# An antibody Fv against a putative restriction endonuclease domain

The starting design was an antibody Fv modelled against a putative restriction endonuclease domain-containing protein from Gammaproteobacteria.

Target: MIALLLIEVADSSYRYDQKTKIPLYARHSIAEVWLFDLTHQSVEVYNAPQPSGYSQRQIARAGQQLSPRLLPKVVVNLTELFEP

Starting design: VH: EVQLQESGPSLVKPSQTLSLTCSVTGDTRRLLYLSWIRKFPGNKLEYMGYIPLFGYADYHPSLKSRISITRDTSKNQYYLQLNSVTTEDTATYYCASTNLRVWGAGTTVTVSS VL: DIVLTQSPATLSVTPGDSVSLSCRASQSVYSYLHWYQQKSHESPRLLIKYASTLVSGIPSRFSGSGSGTDFTLSINSVETEDFGMYFCQQDLFRPWTFGGGTKLEIK

The predicted pose of the binder on its target:
């Protein structure tokens, strides 16, 4: 069963996740991955999985809202999530 | 940090539904998902599933037909329902925060006639 | 499912001994392997994340090593409060799984 959205959270291993976990999810055809970096207060959004990795990547920060591509009614307010 | 506390019945009869609540207090701003884990007699741990702050719950495949994880954000409560229980569901049940960083104290549920 | 095999099942030691606990994965989990301690009547406590990163507040006598399929938790000079269960856990492949545990007990 393929998940429509997968949430990952990294505190100190952000670069490791980008090098290992995210490409692995693309190879398994996970449609969309959100990688939260609590240290840098950002979310990387990966879409369009290919065997070689995700072909679309964007970064969002406080002041923005995000919705999963396949769950458009879900709206996440990043300002509230990243406020200390 | 968040604080987590499980509550619910300690005894459930076979074929009934087990219902547990995880009450969350403290700083919930970084609680991006809430997990349920159980420990069987004999010290075996099983990751049952999780529910993200947004989106749908994801479950262990062996439980998918009879498990439900939900939440009430206005109460900061998360719920586990496990239908059609048997004696093999006897375990200590825990809720845990994002990345399994903080665990509740656990609640022991016995399934017995 | 990824099977995590911990060995030995029980390890009996005298306080002051140094010990190593093994966790072997049925396929590579890279460094997505974490270690928990659970003492009697307590909740599991995270000790090591991502194979080798010591969690803040955990004594420095604990350390972790390994990657891929073979992982080790080391305790240098075991103290009496260290006796209990130790579990490894992987969170790379769904379903996320735990090892069967190693019981560290006084000899």
């Amino acid at each position: 069963m393929i998940a429509l959205l997968l949430i990952e959270v990294a505190d100190s291993s952000y670069r490791y996740d980008q090098k290992t976990k995210i490409p692995l999810y693309a190879r398994h055809s996970i449609a969309e991955v959100w990688l939260f970096d609590l240290t840098h207060q950002s979310v990387e959004v990966y879409n369009a999985p290919q065997p070689s990795g995700y072909s679309q990547r964007q970064i969002a920060r406080a002041g923005q809202q995000l919705s999963p591509r396949l769950l458009p009614k879900v709206v996440v307010n990043l300002t509230e999530l990243f406020e200390p | 940090e968040v604080q987590l506390q499980e509550s619910g019945p300690s005894l459930v009869k076979p074929s009934q539904t087990l219902s547990l609540t995880c009450s969350v207090t403290g700083d919930t701003r970084r609680l991006l998902y809430l997990s349920w884990i159980r420990k069987f007699p004999g010290n075996k741990l099983e990751y049952m599933g999780y529910i993200p702050l947004f989106g749908y719950a994801d479950y262990h495949p062996s439980l998918k037909s009879r498990i439900s994880i939900t939440r009430d954000t206005s109460k900061n409560q998360y719920y586990l329902q496990l239908n059609s229980v048997t004696t093999e569901d006897t375990a200590t049940y825990y809720c845990a925060s994002t990345n399994l960083r903080v665990w509740g104290a656990g609640t022991t549920v016995t399934v017995s006639s | 499912d990824i099977v995590l095999t911990q060995s030995p099942a029980t390890l009996s030691v005298t306080p002051g001994d140094s010990v190593s606990l093994s966790c072997r994965a049925s396929q590579s989990v890279y460094s997505y392997l974490h270690w928990y301690q659970q003492k009697s009547h307590e909740s599991p406590r995270l000790l090591i994340k991502y194979a080798s990163t010591l969690v803040s507040g955990i004594p420095s006598r604990f350390s972790g090593s390994g990657s891929g399929t073979d992982f080790t938790l080391s305790i240098n000079s075991v103290e009496t409060e260290d006796f209990g269960m130790y579990f490894c856990q992987q969170d790379l492949f769904r379903p996320w799984t735990f090892g069967g545990g190693t019981k560290l007990e006084i000899k």

All structures and binding effects described here, however plausible, were computed rather than measured. Numbering is sequential along each chain. Binder residues are marked VH or VL, and unmarked residues belong to the target.

VH lay against a hydrophobic surface formed largely by strands. VH Phe54 touched Leu5, Ile7, Trp34, Phe36, Val74 and Val76, while VH Leu32 met Val9, Phe36 and Leu81. VL covered the helix bearing Tyr16, Asp17, Thr20, Lys21 and Leu24.

## Step 1: VH R29V + VL D91E

After VH R29V + VL D91E, predicted affinity was about level with the starting design, which remained the current lead. VH Arg29 had hydrogen-bonded to the backbone of Glu83 and Pro84, whereas valine made no lasting contact. VL Glu91 kept the aspartate's salt bridge and backbone hydrogen bond to Lys21 but brought its negative charge near Glu8. Nearby, some packing on Tyr16 and Thr20 gave way to hydrogen bonds with Thr20 and Ser13, so gains and losses may have cancelled.

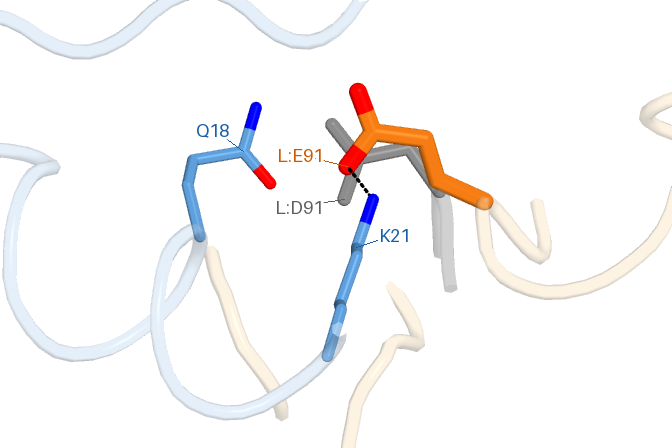
VL D91E beside Gln18 and Lys21, with the old side chain gray, the new one orange and target residues blue. Here and below, any dashes link polar atoms that lie close in one sampled model; a bond that most other predictions lack is treated as absent in the text.

## Step 2: VL Y30S + VL D91S

The binder bearing VL Y30S + VL D91S was predicted to stick less well than the current lead. VL Tyr30 had rested on Thr20 and Leu24, and VL Asp91 had paired with Lys21. The variant could not be placed reliably. Serine offers neither a broad ring nor a charge, but this step did not separate the two losses.

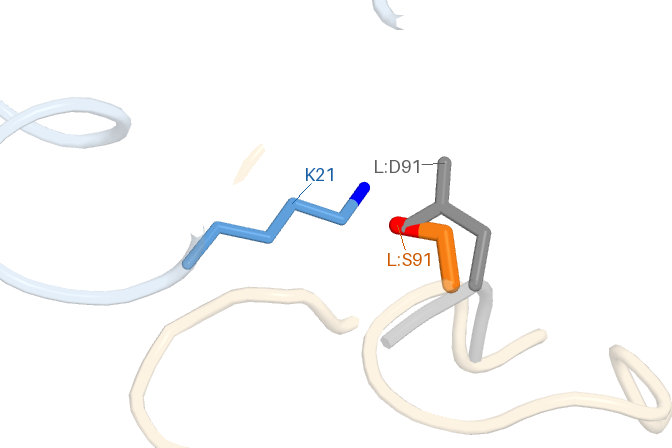
VL D91S near Lys21, laid onto the earlier design's pose.

## Step 3: VH R30L + VL Y32R

Applied to the current lead, VH R30L + VL Y32R was predicted to harm binding. VH Arg30 had leaned on Leu38, while VL Tyr32 had fitted against Tyr16, Thr20 and Lys21 and hydrogen-bonded to Asp17. No dependable pose emerged. A flexible, positive arginine beside Lys21 may have been a poor substitute for the ring, though either mutation could have been responsible.

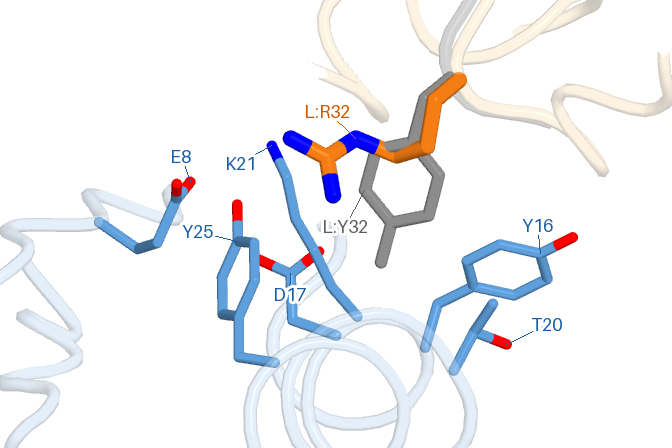
VL Y32R on the earlier pose, among Glu8, Tyr16, Asp17, Thr20, Lys21 and Tyr25.

## Step 4: VH R29K + VH N99E

Carrying VH R29K + VH N99E, the binder was expected to bind worse than the current lead. Both original residues had hydrogen-bonded to target backbone, VH Arg29 at the C-terminus and VH Asn99, in CDR-H3, at Val9. The new contacts were uncertain. Unlike asparagine, a charged glutamate side chain cannot donate a hydrogen bond, which may have contributed.

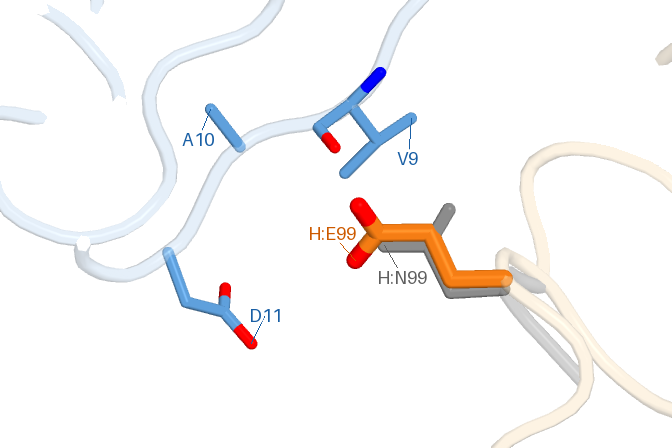
VH N99E on the earlier pose, beside Val9, Ala10 and Asp11.

## Step 5: VH L32V + VL L92V

After VH L32V + VL L92V, the binder showed a large gain in predicted affinity and became the current lead. In CDR-H1, VH Val32 kept Val9 and Phe36 and exchanged Leu81 for Leu38, and neighbouring VH Tyr33 came against Val9. In CDR-L3, VL Val92 kept Lys21 but no longer reached Leu24.

Valine is shorter than leucine and branches closer to the backbone, so it may have let these loops settle more comfortably while staying hydrophobic. The modest contact changes did not fully explain so large a gain, and neither mutation was tried alone.

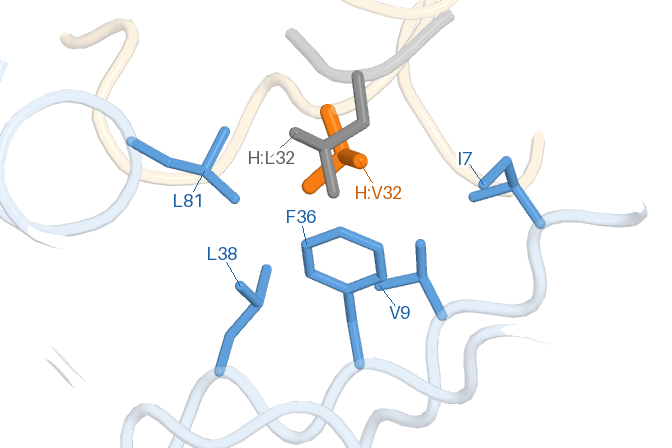
VH L32V among Ile7, Val9, Phe36, Leu38 and Leu81.

## Step 6: VL D91S

The binder bearing VL D91S was predicted to hold the target better than the current lead, and replaced it. Serine gave up the salt bridge to Lys21 but kept the backbone hydrogen bond. VL Arg94 gained a salt bridge with Glu8 and a hydrogen bond to the Ile7 backbone, and VL Phe93 lay against Leu24.

Removing a negative charge near Glu8 may have freed VL Arg94 to engage the target. The same mutation had been part of the loss in step 2, which suggests that VL Y30S or the earlier background was the problem there.

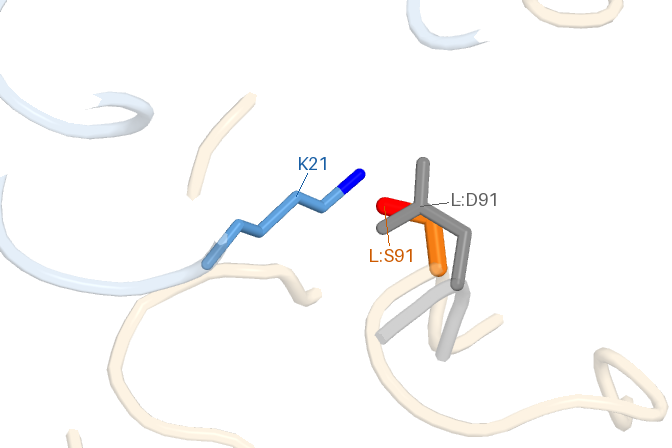
VL D91S beside Lys21.

## Step 7: VH V32Y + VL R94M

Applied to this binder, VH V32Y + VL R94M was predicted to be highly detrimental. VH Val32 had nestled among Val9, Phe36 and Leu38, and VL Arg94 had engaged Leu6, Ile7 and Glu8. The variant's placement was unresolved. Tyrosine may have crowded a site suited to valine, and methionine could not supply the salt bridge.

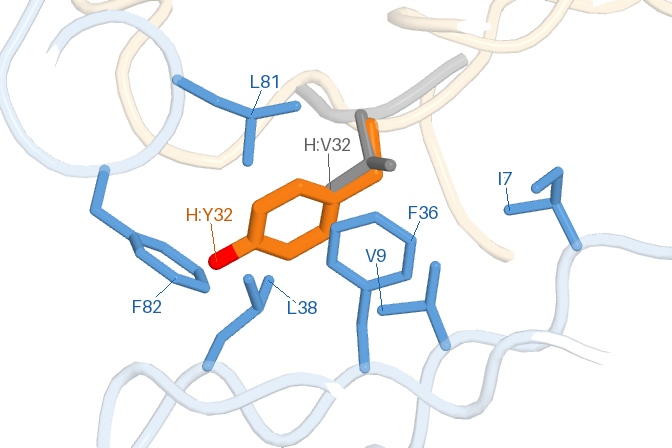
VH V32Y on the earlier pose, among Ile7, Val9, Phe36, Leu38, Leu81 and Phe82.

## Step 8: VL Y32E + VL Y50H

Carrying VL Y32E + VL Y50H, the binder was computed to bind far worse than the current lead. VL Tyr32 had lain along the helix, while VL Tyr50, in CDR-L2, had touched Asp11 and hydrogen-bonded to Ser13. With no trustworthy structure, plausible causes included repulsion between glutamate and Asp17 and the shorter reach of histidine.

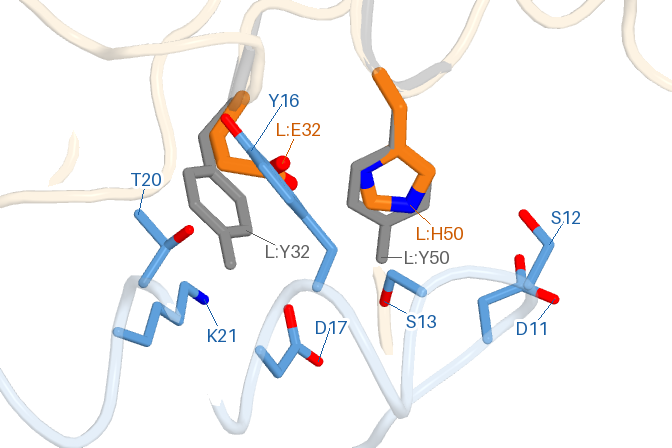
VL Y32E + VL Y50H on the earlier pose, with Asp11, Ser12, Ser13, Tyr16, Asp17, Thr20 and Lys21.

## Step 9: VL Y32L

After VL Y32L, predicted affinity fell far below that of the current lead. This mutation isolated the tyrosine that had spanned Tyr16, Asp17, Thr20 and Lys21. Leucine yielded no reliable pose, so hydrophobicity alone was apparently insufficient. The site probably needed the flat ring, its hydroxyl bond to Asp17, or both.

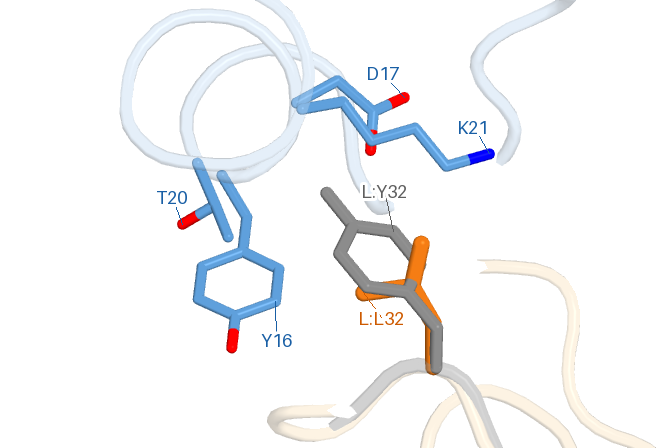
VL Y32L on the earlier pose, against Tyr16, Asp17, Thr20 and Lys21.

## Step 10: VL Y32D + VL R94A

The binder bearing VL Y32D + VL R94A was expected to stick far more weakly than the current lead. It could not be docked convincingly. Aspartate replaced the ring bonded to Asp17 with a like charge, and alanine removed the partner of Glu8, probably loosening VL on both helix and strand.

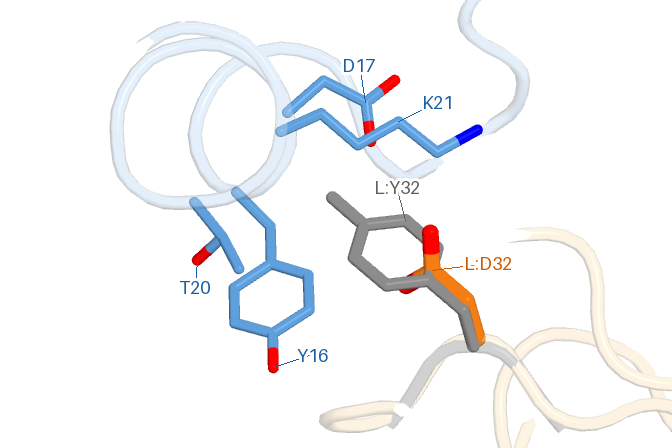
VL Y32D on the earlier pose, facing Tyr16, Asp17, Thr20 and Lys21.

## Step 11: VH R30V

Applied alone, VH R30V was predicted to weaken binding sharply relative to the current lead. The arginine had simply rested against Leu38, and the valine variant had no well-defined pose. That contact did not explain the size of the loss, although leucine at this position had also been part of a loss in step 3.

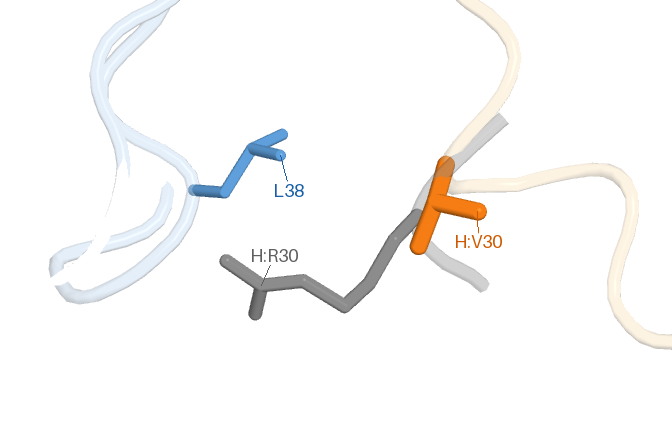
VH R30V beside Leu38.

## Step 12: VL F93K + VL R94H

Carrying VL F93K + VL R94H, the binder was modelled as binding far worse than the current lead. VL Phe93 had covered Leu24, and VL Arg94 had held the stretch from Leu6 to Glu8. The new arrangement was uncertain, but lysine likely suited the hydrophobic leucine poorly, and the shorter, mostly neutral histidine was unlikely to keep the salt bridge.

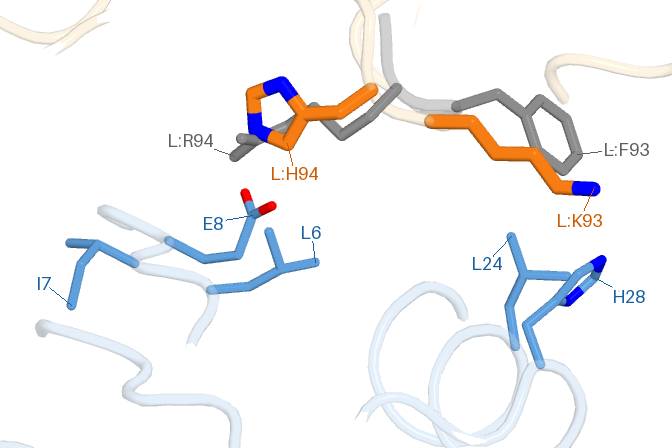
VL F93K + VL R94H on the earlier pose, with Leu6, Ile7, Glu8, Leu24 and His28.

## Step 13: VH L53F + VH D58Q

After VH L53F + VH D58Q, the binder gained predicted affinity and became the current lead. In CDR-H2, VH Leu53 had made no persistent contact, and VH Asp58 had only grazed Ala3 and Leu6. VH Phe53 now reached Phe36, Val76, Glu80 and Leu81, while VH Gln58 hydrogen-bonded to the Leu5 backbone. VL Tyr50 also gained a bond to the Asp11 backbone.

The larger ring appeared to cover more hydrophobic surface, and the longer, neutral amide suited an exposed backbone. Either or both could have produced the gain.

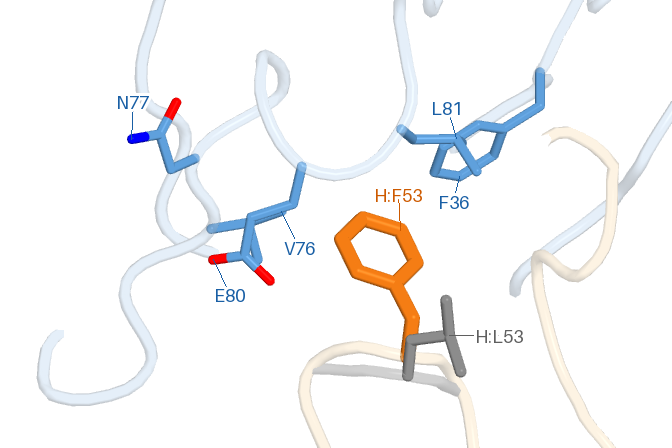
VH L53F among Phe36, Val76, Asn77, Glu80 and Leu81.

## Step 14: VH F54N + VL Y32R

The binder bearing VH F54N + VL Y32R was predicted to hold on far less well than the current lead. VH Phe54 had sat among Leu5, Ile7, Trp34, Val74 and Val76, unpromising surroundings for a small polar amide. No credible pose was found. Losing VL Tyr32 from the helix had been enough for a large drop in step 9, so the cost of VH F54N itself remained unknown.

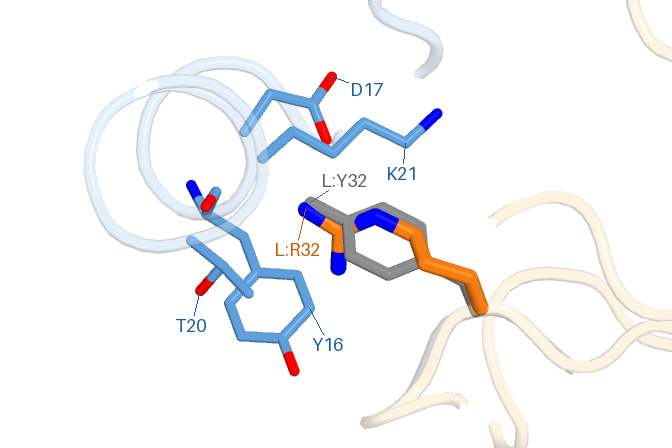
VL Y32R on the earlier pose, next to Tyr16, Asp17, Thr20 and Lys21.

## Step 15: VH Y56L

Applied to the current lead, VH Y56L was predicted to be roughly neutral for binding and was not kept. Tyrosine had touched Leu5 and Leu71. Leucine touched Leu71 and Val74, while VH Phe54 lost its own contact with Val74. This looked like an even exchange of hydrophobic packing.

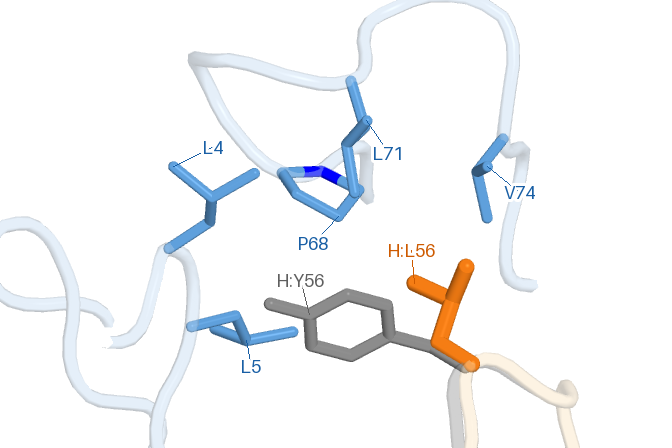
VH Y56L among Leu4, Leu5, Pro68, Leu71 and Val74.

## The final design and what the target wants

The best design came from step 13 and carried VH L32V + L53F + D58Q and VL D91S + L92V. It was predicted to bind far better than the start, with a confidently modelled interface.

Final design: VH: EVQLQESGPSLVKPSQTLSLTCSVTGDTRRLVYLSWIRKFPGNKLEYMGYIPFFGYAQYHPSLKSRISITRDTSKNQYYLQLNSVTTEDTATYYCASTNLRVWGAGTTVTVSS VL: DIVLTQSPATLSVTPGDSVSLSCRASQSVYSYLHWYQQKSHESPRLLIKYASTLVSGIPSRFSGSGSGTDFTLSINSVETEDFGMYFCQQSVFRPWTFGGGTKLEIK

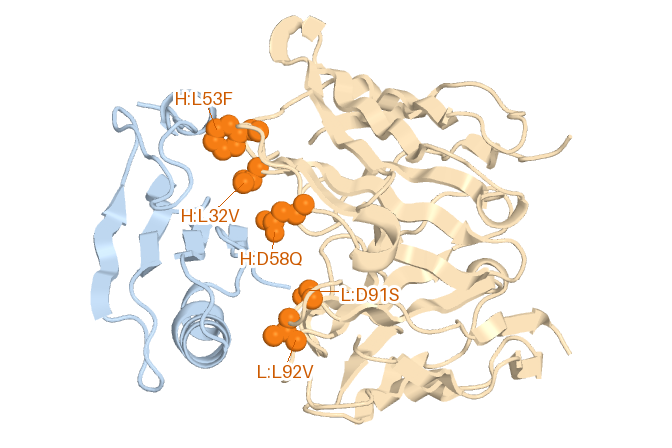
The final complex, with the target pale blue, the binder pale orange and side chains that differ from the start as orange spheres.

On the hydrophobic face, the predictions favored a compact valine at VH 32 and phenylalanines at VH 53 and VH 54, with glutamine at VH 58 bonding to backbone, although all were varied only in pairs. VH 56 accepted tyrosine or leucine, while VH 30 did best as arginine.

On the helical side, they favored tyrosine at VL 32, where every variant with a replacement fared worse. In CDR-L3 they favored a small, neutral serine at VL 91 and, on evidence from paired mutations, VL Val92 against Lys21, VL Phe93 over Leu24 and VL Arg94 opposite Glu8. They argued against bulk at VH 32, acidic side chains near Glu8 or Asp17, and trading interface rings for small polar or charged residues.